Student: The target is archaeal 50S ribosomal protein L14e: MTAIETGRVCIKTRGRNAGKYCIITETIDDNYVTITGPKALNKIKTKKCNIDHLALTGKKLDIKDKATEKDVEEAIESANLTDTFKQGLKL

The starting nanobody is: DVQLVESGGGVVQPGGSLRLSCVASGYNSSMLIAGWYRQAPGKEREKVAHILDNGTTDYADSAKGRFTISRDESKNTVYLQMNSLRPEDTAAYYCRALNFYELRFYWGQGTLVTVSS

Folding the sequences together gives this model.
């Protein structure tokens, strides 16, 4: 089941970062989550993001709430998604 | 393994219509993003249209107003309705989809569209 939760891999759908992957690191409320790219992989810093600007994927990483960008980067590498995050979508 | 299979190509006269279908099959084959691309002889492959799982669409200028992309999630299928076809629409048409779980793009093998009198 696909849910808005920590570890969920998403795609940004709005703004200058549209087409980039990101990870939810914390749920804030019904409308907002914290995401990271992380910055080292695709320039998206850890920040608050409107859920309506995200497309959910079926991929969930095993990370804890408020995981550091380094922890997230390691989880991405363990899932073999580092190049995917660096490249983003090529539509 | 995930597989995309296109159908609906053929020969049609200028002004005619065709409906292309692309069915995704295999374990966990749901499509997060699906699209149609085409390649005419001697030319580079180009995007025609794409559709996201939330229904958002985008069209190349050459397709806008004549072609409609749609999806049927219950059949794991994406369609391209092509109206008012012109000889310059002659190409191999390819389905491309981002797998919802793997986050990997797949291509179909293509279906040929020929617009000729």
């Amino acid at each position: 089941m696909t849910a808005i939760e920590t570890g969920r891999v998403c795609i940004k759908t709005r703004g200058r970062n549209a087409g980039k992957y990101c990870i939810i690191t914390e749920t804030i409320d019904d409308n907002y989550v914290t995401i990271t790219g992380p910055k080292a992989l695709n320039k998206i810093k850890t920040k608050k993001c409107n859920i309506d600007h995200l497309a959910l994927t079926g991929k969930k990483l095993d990370i804890k709430d408020k995981a550091t960008e380094k922890d997230v980067e390691e989880a991405i590498e363990s899932a073999n998604l580092t190049d995917t995050f660096k490249q983003g979508l090529k539509l | 393994d995930v597989q995309l299979v296109e159908s609906g190509g053929g020969v049609v006269q200028p002004g005619g219509s065709l409906r292309l279908s692309c069915v995704a099959s295999g374990y966990n084959s749901s499509m997060l993003i699906a699209g149609w691309y085409r390649q005419a002889p001697g030319k580079e492959r180009e995007k025609v249209a794409h559709i996201l799982d939330n229904g958002t669409t985008d069209y190349a200028d050459s397709a806008k107003g004549r072609f409609t992309i749609s999806r049927d999630e219950s059949k794991n299928t994406v369609y391209l309705q092509m109206n008012s076809l012109r000889p310059e629409d002659t190409a191999a048409y390819y389905c491309r989809a981002l797998n919802f779980y793997e986050l990997r793009f797949y291509w179909g093998q293509g279906t040929l569209v020929t617009v000729s009198s």

Tutor: All structures and effects on binding discussed here are computed predictions, not measurements.

Student: Numbering each chain sequentially, the first candidate is Y101R+L103E+F105Q, in the binder's CDR3. What happens?

Tutor: Originally Y101 touches target G58, L103 lies against target V9, Y21, T57 and K59, and F105 meets target L89. Predicted binding is greatly reduced, so the starting design stays. The candidate cannot be placed reliably on the target. Losing three largely hydrophobic side chains is a plausible cause, but their effects cannot be separated.

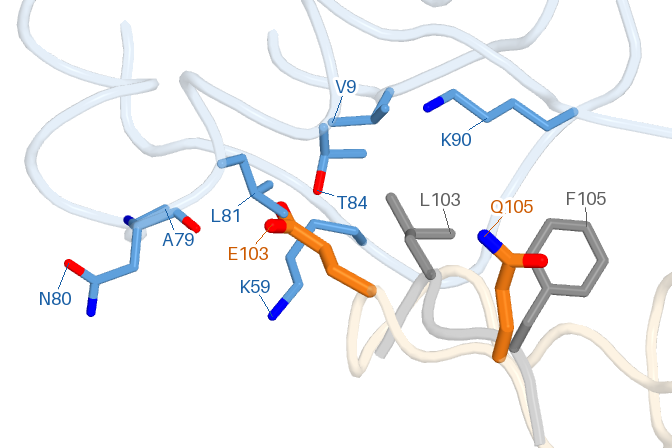
L103E and F105Q overlaid on the earlier pose, with old side chains gray, new ones orange and target residues, including V9, K59 and L81, blue. Each close-up shows one of several predicted models, with close polar atoms joined by dashes; some don't hold up in repeat predictions, and the text doesn't count them.

Student: What about S30R+I33F, in CDR1?

Tutor: S30 has no consistent partner, while I33 touches target L89 and L91. The pair is expected to help and becomes the best design so far. F33 keeps both leucines and also reaches target I11 and A55, while R30 makes no lasting contact. The ring may cover this hydrophobic patch better, though neither mutation is tested alone.

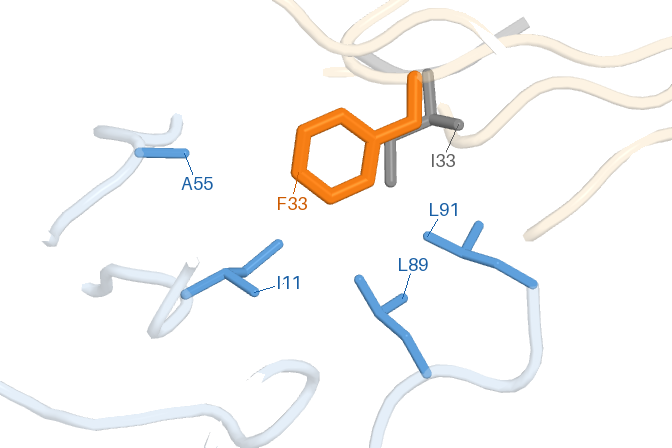
I33F beside target I11, A55, L89 and L91.

Student: Building on that, how does L52F+F105W fare?

Tutor: Binder L52, in CDR2, grazes target L91, and F105 rests on target L89 and L91. Predicted binding is reduced, so the pair is not kept. F52 still only brushes L91, and W105 loses L89. The added bulk seems to buy no extra packing here.

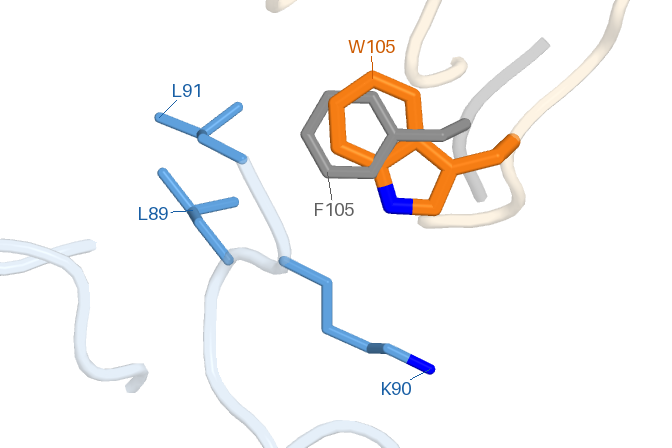
F105W with target L89, K90 and L91.

Student: And L52F+D53N+F105W?

Tutor: The additional mutation replaces CDR2's D53, which only skims target A55. Predicted binding is improved over the best design so far, and all three mutations carry forward. N53 hydrogen-bonds to the backbone of target L56, F52 settles against target I11, T13, A55 and L89, and W105 touches L89. Binder L32 and N54 gain contacts, while binder F33, R96 and L103 lose some.

Only D53N separates this candidate from the previous one, so it makes the difference in this background. Unlike aspartate, asparagine can donate a side-chain hydrogen bond, which may help seat the whole loop.

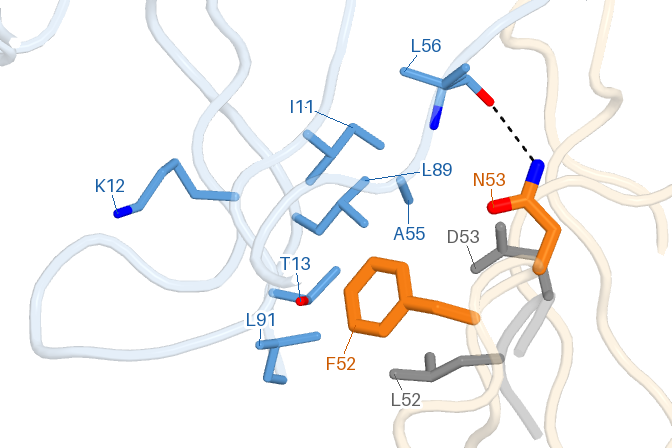
L52F and D53N near target I11, T13, A55, L56 and L89.

Student: What does R30Q+T56Q do?

Tutor: R30 brushes target T2, and binder T56, in CDR2, touches and hydrogen-bonds to target T13. Predicted binding is essentially unchanged, and neither mutation is adopted. Q30 has no stable partner, while Q56 lies against target T13 and R14 without the hydrogen bond. The new contact may offset the lost one.

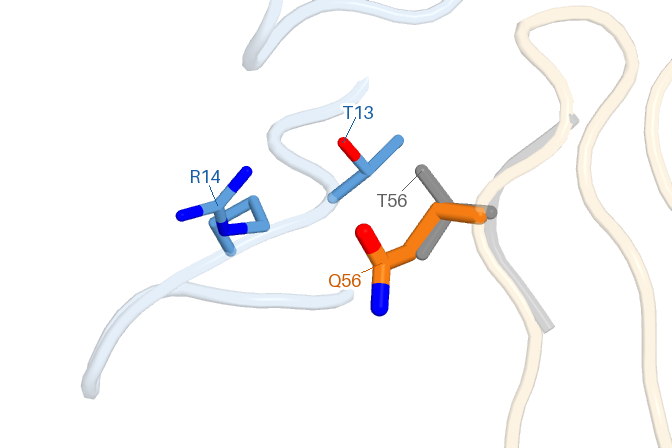
T56Q next to target T13 and R14.

Student: How about F52H+F100D?

Tutor: Binder F52 covers target I11, T13, A55 and L89. F100, in CDR3, contacts target T2, T57 and G58, with a hydrogen bond between its backbone and that of G58. This pair is expected to hurt badly and is dropped. The binder shifts: H52 merely grazes target A55, D100 holds T57 and G58 but loses T2, and binder N53 and N54 lose hydrogen bonds. Removing both hydrophobic rings probably loosens the fit, despite some gains elsewhere.

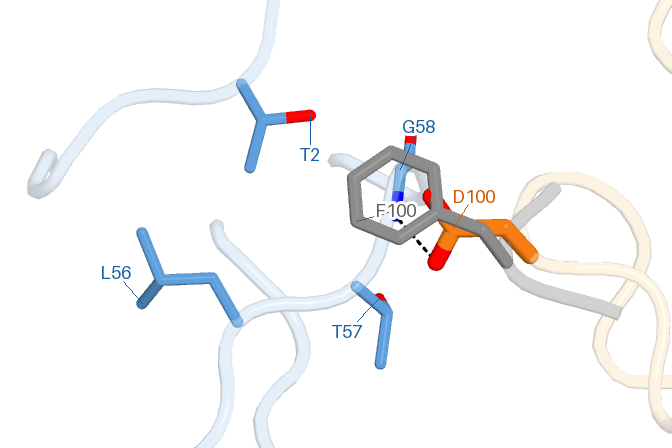
F100D with target T2, L56, T57 and G58.

Student: What follows from N54Q+F100S?

Tutor: Binder N54, in CDR2, touches target T13 and A55, and hydrogen-bonds to T13 and the backbones of target D52 and L54. F100 sits on target T2, T57 and G58. Predicted binding is reduced, so both original residues stay. Q54 loses the bond to target L54, while S100 bonds to G58 but lacks the ring's packing. Either loss could contribute.

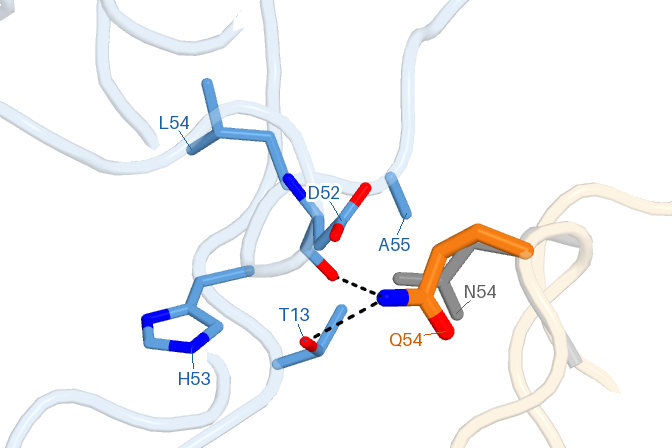
N54Q beside target T13, D52, L54 and A55.

Student: What about L32E+H50M+L103M, one mutation in each CDR?

Tutor: L32 contacts target I11, A55 and T57, H50 meets target L91, and L103 lies on target Y21, T57 and K59. The candidate is set aside with sharply reduced predicted binding. Its placement is too uncertain to give new contacts. A charge at position 32, facing a mostly nonpolar surface, could be costly, but either methionine might also matter.

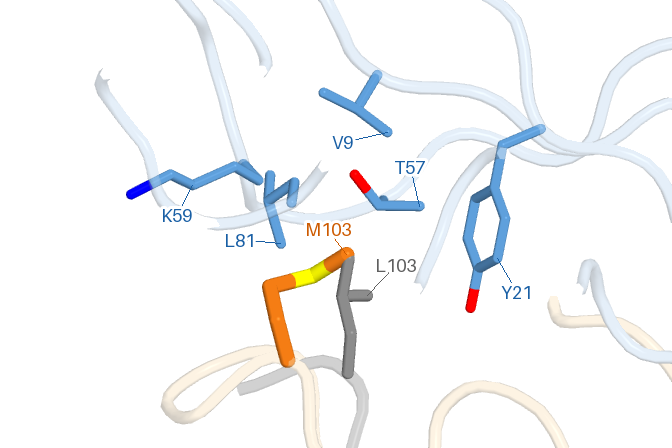
L103M with target V9, Y21, T57, K59 and L81.

Student: And N54I alone?

Tutor: This replaces the amide that bonds to target T13 and the backbones of target D52 and L54. It is expected to hurt, so N54 stays. I54 makes no sustained contact, binder N53 loses its bond to target L56, and binder T56 no longer packs against target T13. Isoleucine's side chain cannot hydrogen-bond, and the wider losses suggest that asparagine also holds its neighbours in place.

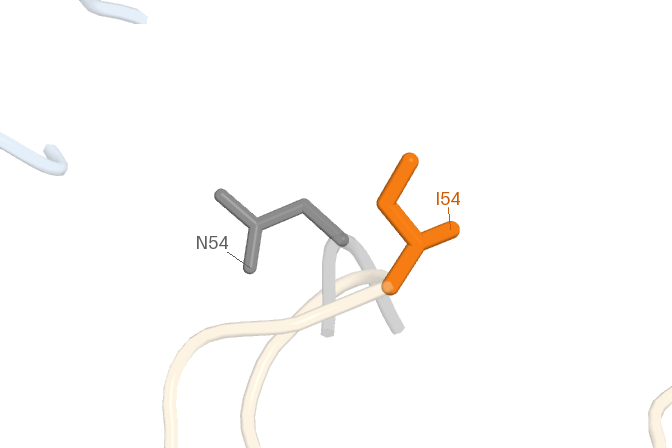
N54I with the earlier binder overlaid on the new pose, and no target residue near enough to draw.

Student: How does L32V, in CDR1, turn out?

Tutor: L32 rests against target I11, A55 and T57. With valine, predicted binding is improved, making this the best design so far. V32 keeps only I11, while binder framework residue K47 gains a hydrogen bond to the backbone of target L91. A smaller side chain may let the binder settle better, though the local contacts alone do not explain the gain.

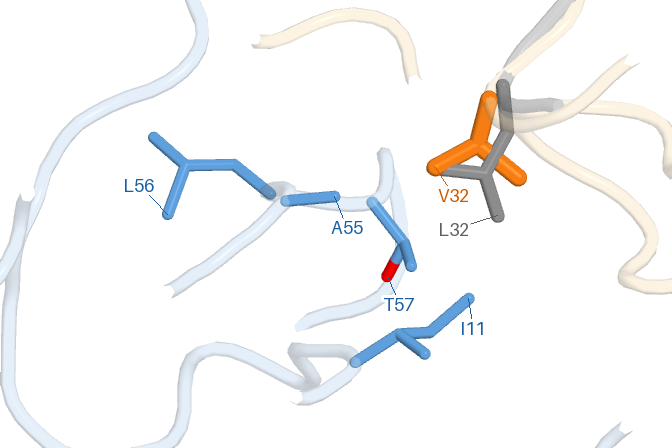
L32V near target I11, A55, L56 and T57.

Student: What if that valine becomes tyrosine, V32Y?

Tutor: V32 touches just target I11. Predicted binding is greatly reduced, and valine is retained. Y32 contacts target I11, L56 and T57 and bonds to the backbones of target A55 and L56. However, binder F52 loses target I11 and T13, and binder K47 loses its bond. The large ring seems to make its contacts at the expense of F52.

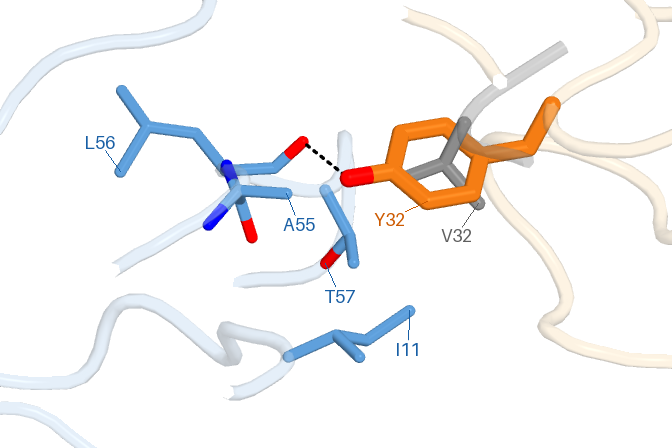
V32Y near target I11, A55, L56 and T57.

Student: What does F100Y do?

Tutor: In the best design so far, F100 lies on target T2, L56, T57 and G58, with its backbone bond to G58. The mutation is expected to make little difference and is not kept. Y100 preserves most of this, losing L56 but adding a hydrogen bond to T2, apparently an even trade.

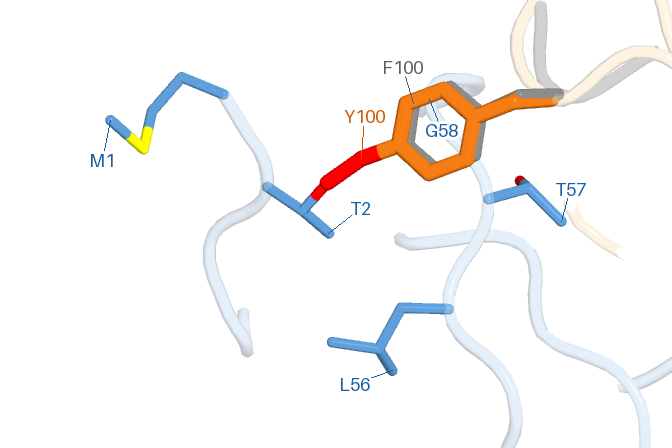
F100Y with target M1, T2, L56, T57 and G58.

Student: And F100H?

Tutor: Starting from those same phenylalanine contacts, predicted binding is about unchanged, so F100 remains. H100 touches target T2 and T57, hydrogen-bonds to T2 and keeps the backbone bond to G58. Binder V32 also picks up target A55. This site seems to accept several kinds of flat ring.

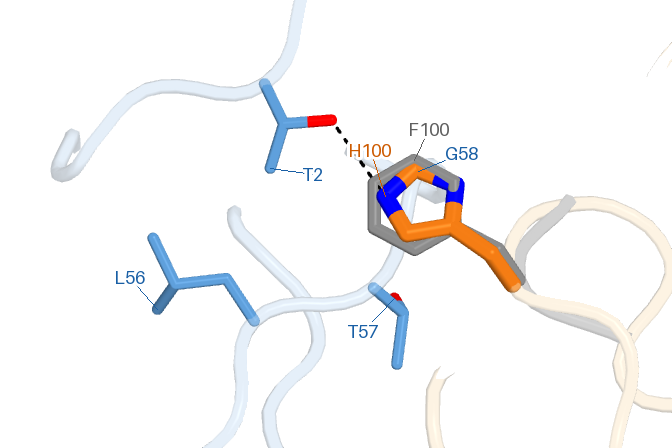
F100H with target T2, L56, T57 and G58.

Student: How about L98V+F100Y?

Tutor: L98, in CDR3, touches target L89, while F100 covers target T2 and L56 through G58. The pair leaves predicted binding much the same and is not carried forward. V98 only skims target Y21 and L89, and Y100 again bonds to T2 and G58. Since F100Y alone is also neutral, close packing by L98 appears dispensable.

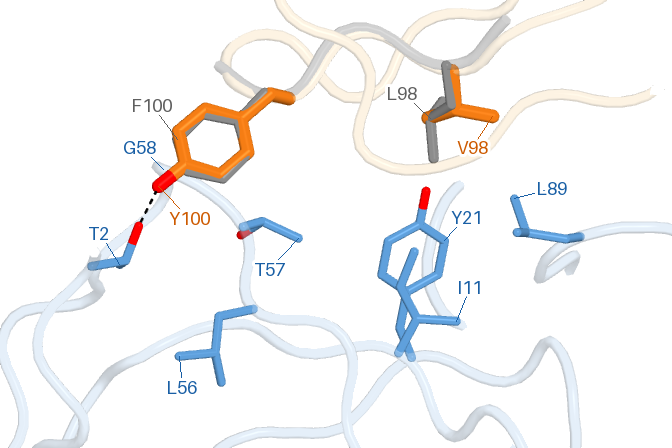
L98V and F100Y among target residues including T2, Y21, T57, G58 and L89.

Student: What happens with L103Q?

Tutor: This CDR3 leucine lies against target Y21, T57 and K59. Replacing it is expected to hurt severely, so it stays. Q103 instead touches and hydrogen-bonds to target T84, binder F100 reaches target Y21 and K59, and binder V32, K47 and L98 lose contacts. A polar amide probably suits the leucine's site poorly, disturbing the wider interface.

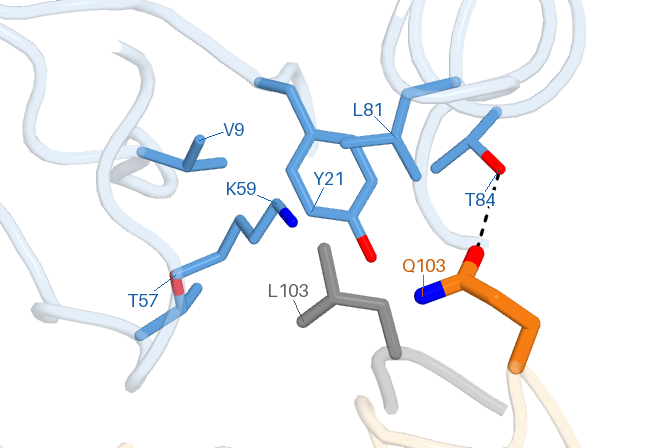
L103Q with target V9, Y21, T57, K59, L81 and T84.

Student: And F33Y, in CDR1?

Tutor: F33 rests on target L89 and L91. Predicted binding is effectively unchanged, and phenylalanine is kept. Y33 meets the same leucines, suggesting that the ring does the work and the hydroxyl adds little.

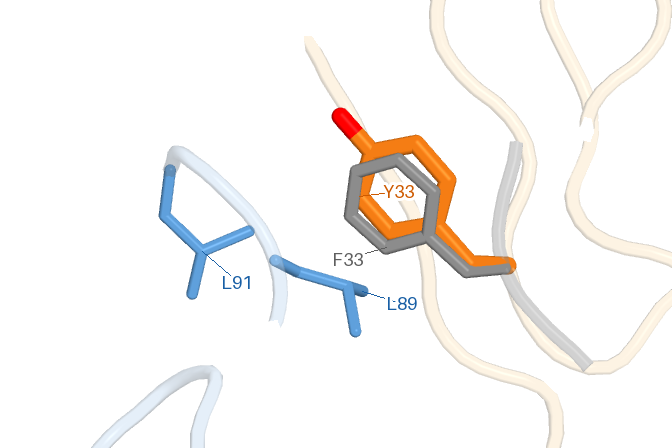
F33Y against target L89 and L91.

Student: Which design comes out best overall?

Tutor: The one carrying S30R+L32V+I33F+L52F+D53N+F105W. Its interface is modelled confidently, and its predicted binding is greatly improved over the start.

Its sequence is: DVQLVESGGGVVQPGGSLRLSCVASGYNSRMVFAGWYRQAPGKEREKVAHIFNNGTTDYADSAKGRFTISRDESKNTVYLQMNSLRPEDTAAYYCRALNFYELRWYWGQGTLVTVSS

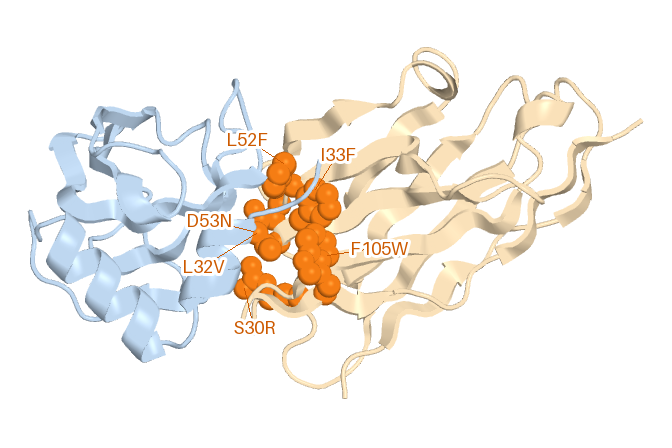
The final complex, with the target pale blue, the binder pale orange and side chains that differ from the start as orange spheres.

Student: So what does this target want from a binder?

Tutor: The predictions favor hydrophobic packing alongside short hydrogen-bonding side chains. Binder F33, H50, F52 and W105 gather around target L89 and L91, with F52 extending to target I11, T13 and A55. Asparagines at binder positions 53 and 54 bond to the target's backbone, and N54 also to target T13. Binder position 32 does best with a small hydrophobic valine, and 103 with leucine against target Y21, T57 and K59. Binder position 100 accepts phenylalanine, tyrosine or histidine, and 33 either phenylalanine or tyrosine.

In the binder, the predictions argue against a bulky ring at 32, isoleucine at 54 and glutamine at 103. Acidic residues at 32, 100 or 103, serine at 100 and histidine at 52 also look unfavorable, although they appear only alongside other mutations. Extra hydrogen bonds are not expected to help when they cost the surrounding packing.